Tuning a nanobody against a bacterial phosphocarrier protein

An aspartate flanked by two arginines stands out on one helix of our target, a phosphocarrier protein from Eubacteriales. The binder is a 120-residue nanobody, with binding loops called CDR1, CDR2 and CDR3. Every structure and binding effect here is a computed estimate that only experiments could confirm.

Target sequence: MVREKVTIISKEGLHARPADTLIRLANQYASKIEIVCGEDKTINAKSILHVLGAGINCGAEVEVVCEGEDEQEASKRIVQAIKEGLDE

Starting nanobody: QLQLVESGGGLVQPGGSLRLSCEASGFTFSYSFEGWYRQAPGKQRELVAYINDAGITDYADSVKGRFTISRDNAKNTVYLQMNSLRPEDTAIYYCAKYLLSRGGKDTEYWGKGTPVTVSS

Residues are numbered sequentially along each chain, not by an antibody scheme. Each step makes one mutation in the incumbent, the best nanobody so far.

Step 1. Q: D58Y replaces Asp58 in CDR2, whose contacts are unknown because the starting design cannot be placed reliably on the target. Is the variant predicted to bind worse? A: Yes, worse. It cannot be placed either, so contacts offer no explanation.

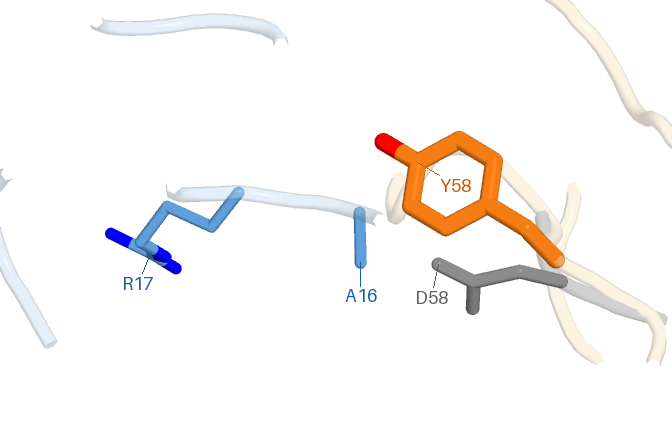
D58Y near target Ala16 and Arg17, with the old side chain gray, the new one orange and target residues blue. Dashes in these pictures mark polar contacts in a single prediction; only those that persist from model to model count as bonds in the text.

Step 2. Q: Y31R changes Tyr31 in CDR1, whose partners are likewise unknown. Does it hurt or help predicted binding? A: It helps, and becomes the incumbent. A defined complex emerges, with Arg31 forming salt bridges to target Asp20 and Asp87, hydrogen bonding to Thr21 and resting against Arg17. Pairing with the acids probably outweighs repulsion from the target's nearby Arg17 and Arg24.

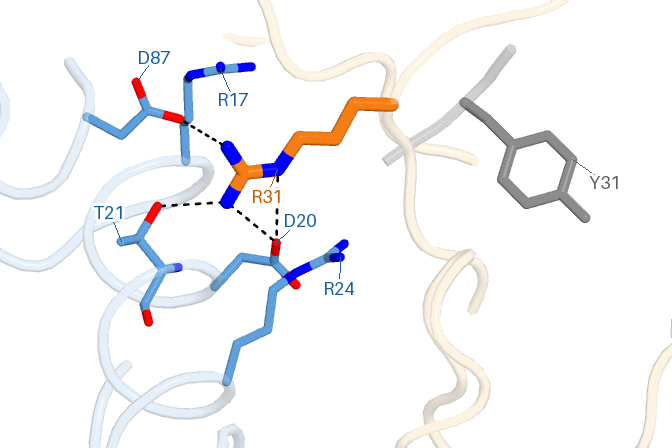
Y31R with target Arg17, Asp20, Thr21, Arg24 and Asp87.

Step 3. Q: D53Y replaces CDR2's Asp53, which forms a salt bridge with target Arg24. Is it predicted to be affinity-enhancing, affinity-reducing or affinity-neutral? A: Strongly affinity-reducing. No dependable binding arrangement remains, plausibly because tyrosine adds bulk and removes the complementary charge.

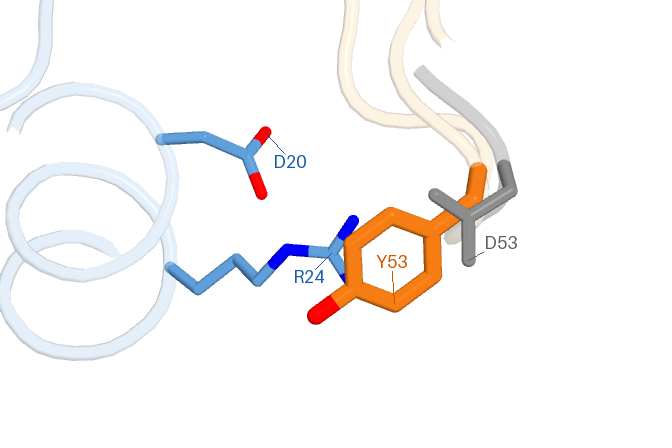
D53Y with target Asp20 and Arg24.

Step 4. Q: N52R changes CDR2's Asn52, which hydrogen bonds to target Asp20. Predicted gain, loss or wash? A: A large loss. The nanobody's placement becomes uncertain; a long, positive side chain may fit poorly so close to target Arg24.

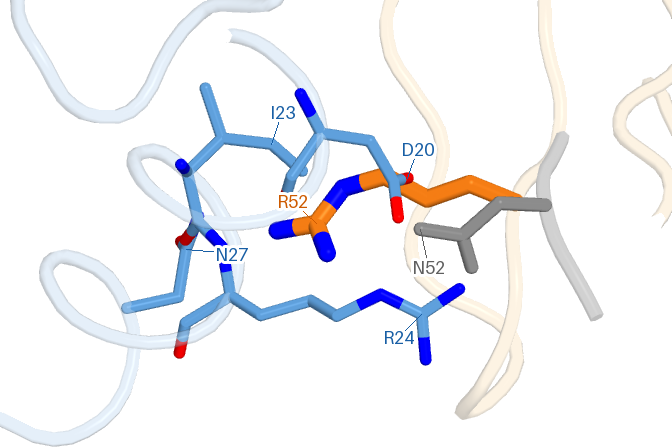
N52R with target Asp20, Ile23, Arg24 and Asn27.

Step 5. Q: In CDR3, Leu100 lies against target Asp20 and makes a backbone hydrogen bond to Arg17. Is L100Y expected to bind worse than the incumbent? A: No, they're comparable, and leucine stays. Tyrosine leans on both residues, and binder Phe33 now meets Asp20, with no clear net benefit.

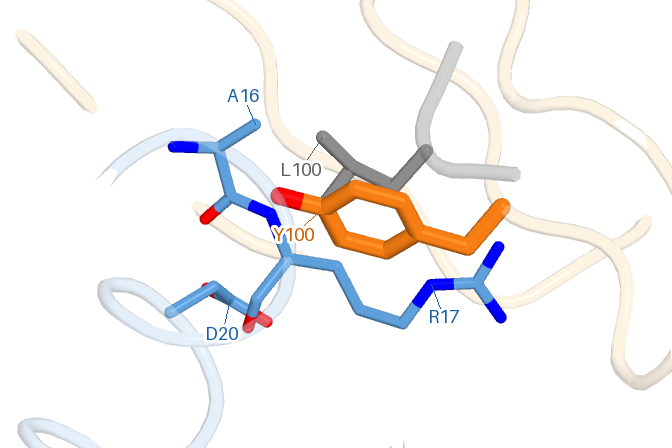
L100Y with target Ala16, Arg17 and Asp20.

Step 6. Q: R31W replaces the binder arginine that pairs with target Asp20 and Asp87. Does it hurt or help modelled binding? A: It hurts badly. The complex loses its defined arrangement, probably because a bulky, neutral ring cannot supply those salt bridges.

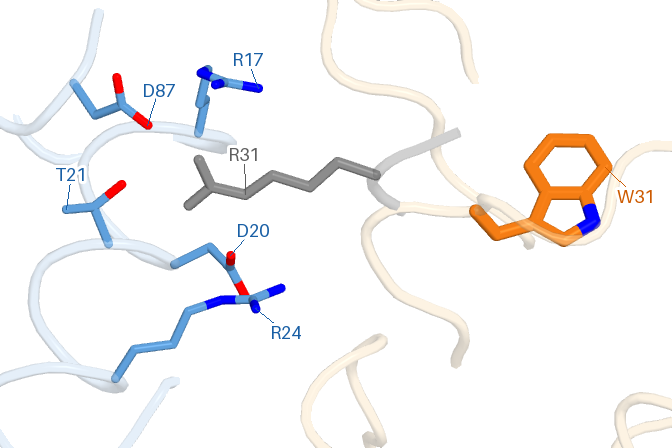
R31W with target Arg17, Asp20, Thr21, Arg24 and Asp87.

Step 7. Q: CDR2's Ile56 nestles against target Ile23 and Arg24. Does I56W enhance, reduce or preserve predicted affinity? A: It reduces it. Tryptophan keeps Ile23 but trades Arg24 for target Ile48. Binder Phe33 and Asp106 gain contacts, while Arg31 loses its hydrogen bond to target Thr21 and Leu100 leaves Asp20. The larger ring seems to shift the wider interface.

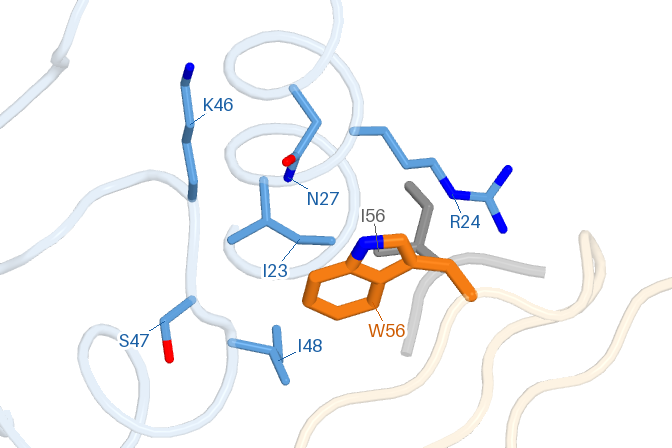
I56W with target Ile23, Arg24, Asn27 and Ile48.

Step 8. Q: Binder Asp58 now hydrogen bonds to target Ser47 and the backbone of Ile48 and Leu49. Is D58I a computed gain, loss or wash? A: A large loss, leaving no trustworthy placement. Isoleucine may look suited to those greasy neighbours, but its side chain cannot accept hydrogen bonds, which is probably what this spot requires.

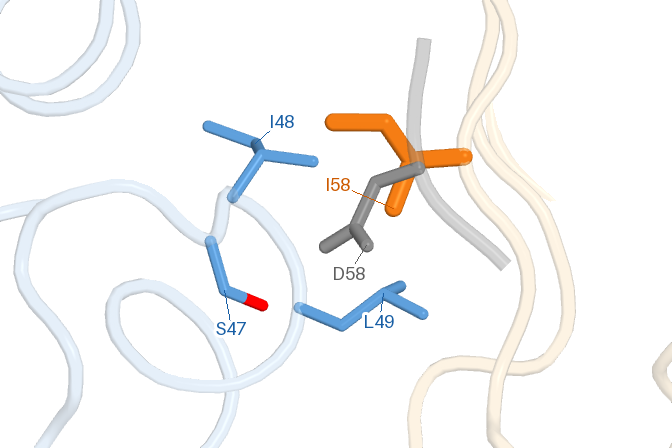
D58I with target Ser47, Ile48 and Leu49.

Step 9. Q: CDR3's Arg102 pairs with target Asp87 while lying against the like-charged Arg17. Is R102K predicted to bind worse? A: No, they're comparable, and arginine stays. Lysine keeps both the salt bridge and the Arg17 contact, suggesting that either positive side chain serves.

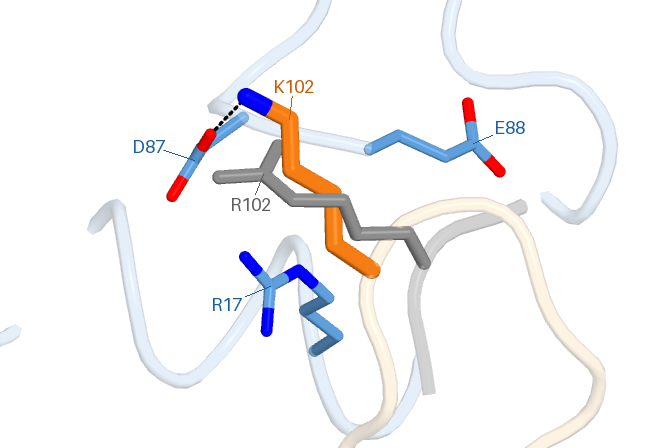
R102K with target Arg17, Asp87 and Glu88.

Step 10. Q: CDR2's Tyr59 only grazes target Leu49. Does Y59L hurt or help predicted binding? A: Neither, so the incumbent stands. Leucine makes the same glancing contact, and the position probably contributes little.

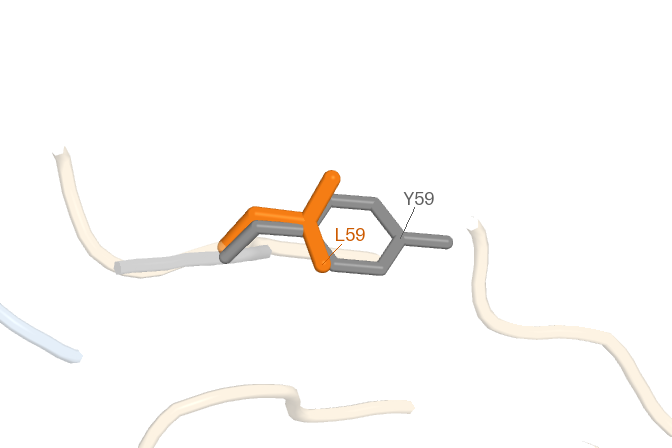
Y59L, with no target residue close enough to draw.

Step 11. Q: L100F changes binder Leu100, with its contact on target Asp20 and backbone bond to Arg17. Is it computed to be affinity-enhancing, affinity-reducing or affinity-neutral? A: Affinity-enhancing, and it joins Y31R in the incumbent. The ring spans target Ala16, Arg17 and Asp20, and binder Phe33 also meets Asp20. Tyrosine produced these contacts apart from Ala16, so reaching that small nonpolar residue may make the difference.

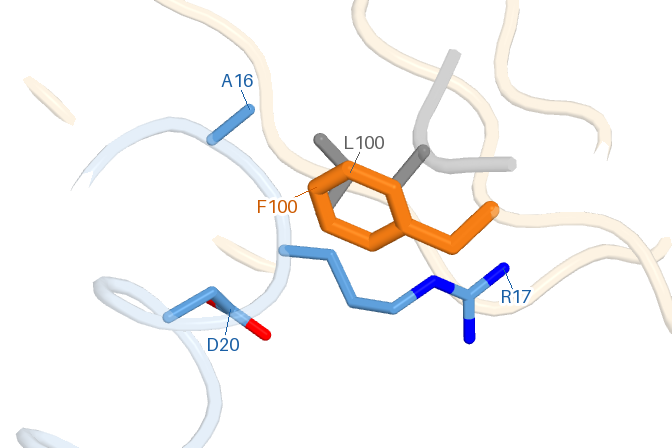
L100F with target Ala16, Arg17 and Asp20.

Step 12. Q: CDR1's Ser32 just brushes target Arg24. Is S32N a predicted gain, loss or wash? A: A wash, and serine stays. Asparagine engages Arg24 no further, so this side chain probably matters little.

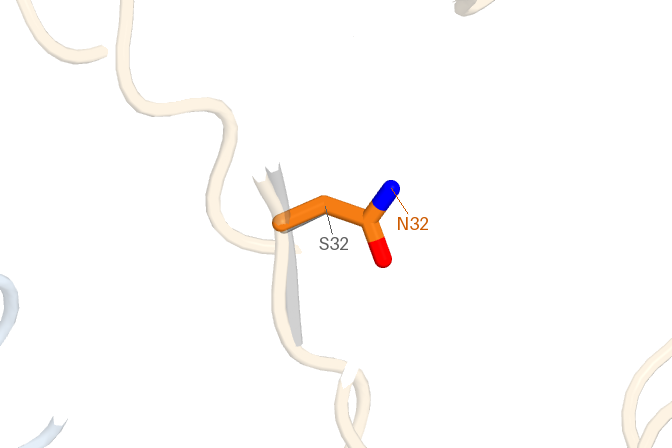
S32N, with no target residue within drawing range.

Step 13. Q: Binder Arg31 bridges target Asp20 and Asp87, bonds to Thr21 and now rests on Arg24. Is R31Q expected to bind worse? A: Yes, worse. Glutamine hydrogen bonds to Asp20 and still touches Arg24, but a neutral polar group apparently cannot stand in for the charge.

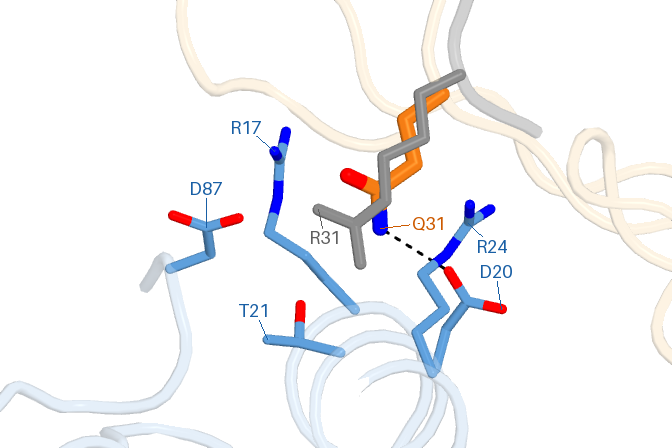
R31Q with target Arg17, Asp20, Thr21, Arg24 and Asp87.

Step 14. Q: CDR3's Asp106 forms a salt bridge with target Arg17. Does D106Q hurt or help modelled binding? A: It hurts. Glutamine only skims target Ala16 and Arg17, and the missing charge pair is the likely cost.

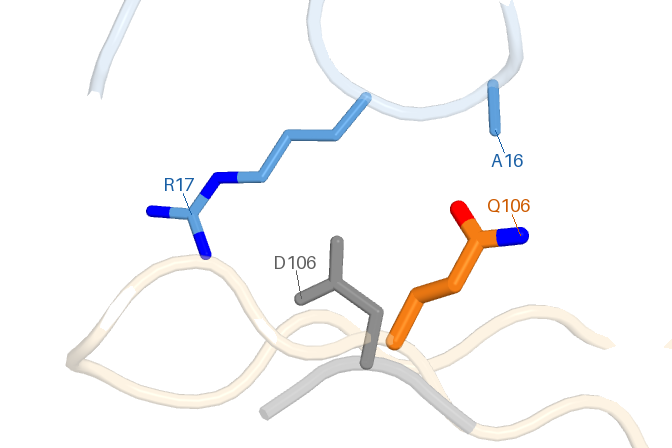
D106Q with target Ala16 and Arg17.

Step 15. Q: D106W swaps the same partner of target Arg17 for a large aromatic. Does predicted affinity rise, fall or hold? A: It falls sharply. Tryptophan settles on target Ala16, which apparently cannot repay the lost salt bridge, and its bulk may add a penalty.

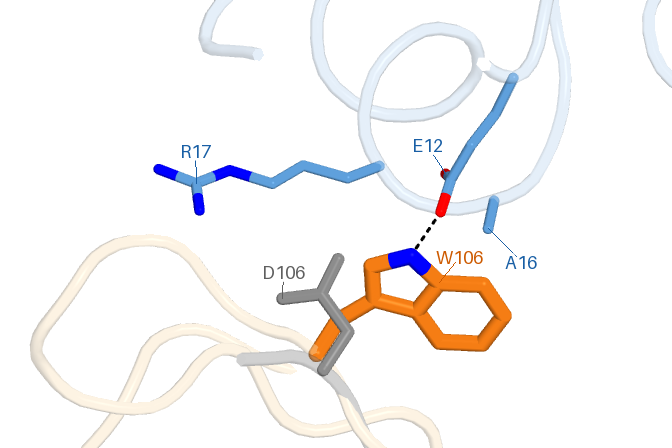
D106W with target Glu12, Ala16 and Arg17.

Step 16. Q: With Phe100 in the binder, R31Y puts the original tyrosine in place of the arginine bridging target Asp20 and Asp87. Predicted gain, loss or wash? A: A loss. Tyrosine finds no lasting contact with the target, again pointing to the value of positive charge here.

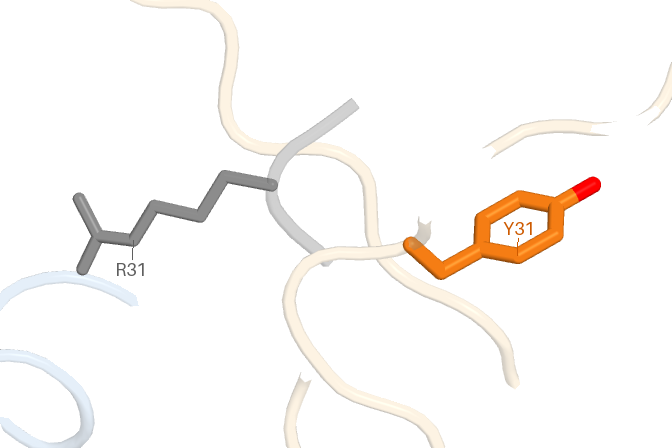
R31Y, with no target residue near enough to show.

Step 17. Q: Binder Phe100 covers target Ala16, Arg17 and Asp20. Is F100S predicted to bind worse than the incumbent? A: Yes, far worse. Serine touches only Arg17, forming a hydrogen bond. Binder Ser101 loses its backbone bond to Arg17, and Asp106 trades its salt bridge for a bond to that arginine's backbone. New contacts from binder Arg31 and Arg102 do not compensate, suggesting that the ring both covers the target and positions the loop.

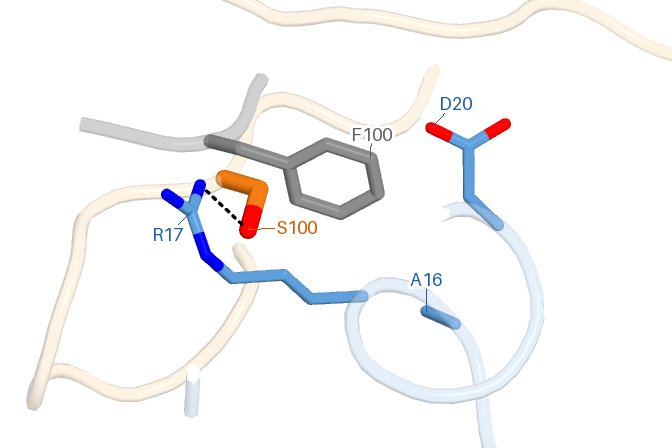
F100S with target Ala16, Arg17 and Asp20.

Step 18. Q: CDR1's Phe33 sits against target Ala16 and Asp20. Does F33W hurt or help predicted binding? A: It helps, and is kept. Tryptophan retains both contacts and extends to target Ile48 and Leu52. The added nonpolar contact probably outweighs the loss of binder Asn52's hydrogen bond to Asp20.

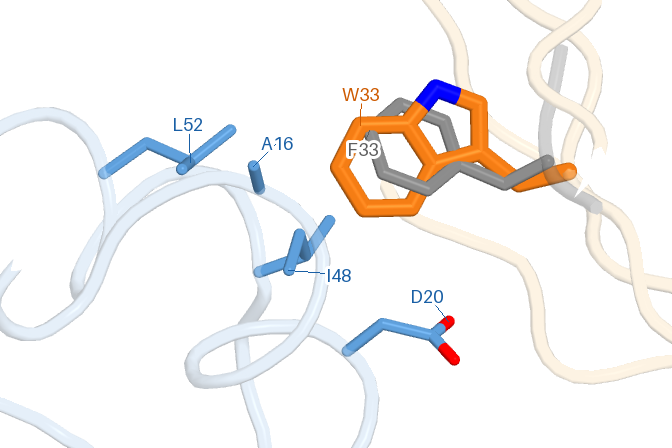
F33W with target Ala16, Asp20, Ile48 and Leu52.

The best design overall carries Y31R, F33W and L100F. It is predicted to bind far better than the starting nanobody, with moderate confidence in the modelled interface.

Final nanobody: QLQLVESGGGLVQPGGSLRLSCEASGFTFSRSWEGWYRQAPGKQRELVAYINDAGITDYADSVKGRFTISRDNAKNTVYLQMNSLRPEDTAIYYCAKYLFSRGGKDTEYWGKGTPVTVSS

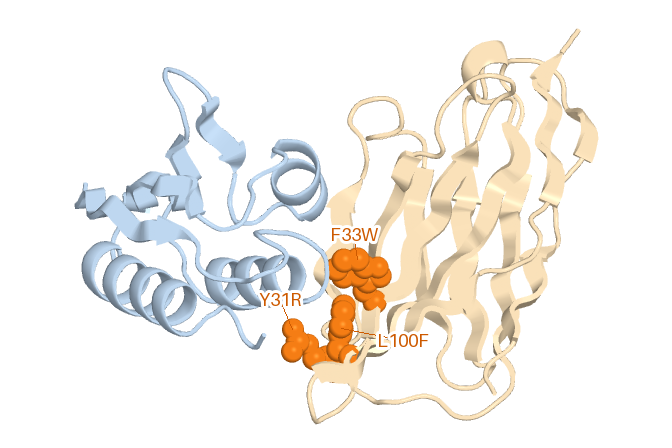
The final complex, with the target pale blue, the binder pale orange and the mutated side chains as orange spheres.

So what does this target want? Around its charged helix, the predictions favor matching charges: arginine at binder position 31 for target Asp20 and Asp87, aspartate at 53 for target Arg24, and aspartate at 106 for target Arg17. They also favor a small hydrogen bond acceptor at 58, where aspartate meets target Ser47 and the adjoining backbone.

For packing, they favor tryptophan at binder position 33 to reach target Ile48 and Leu52, phenylalanine at 100 to cover target Ala16 and its neighbours, and the compact isoleucine at 56. Binder Leu47 and Tyr50 also touch the target's nonpolar patch but are untested, while the substitutions tried at 32, 59 and 102 change little.

The predictions argue against neutralising binder positions 31, 53, 58 or 106, putting arginine at 52, or shrinking 100 to serine. Bulk alone is a poor guide: a larger ring is favored where it extends existing contacts, and disfavored where it displaces a charge pair.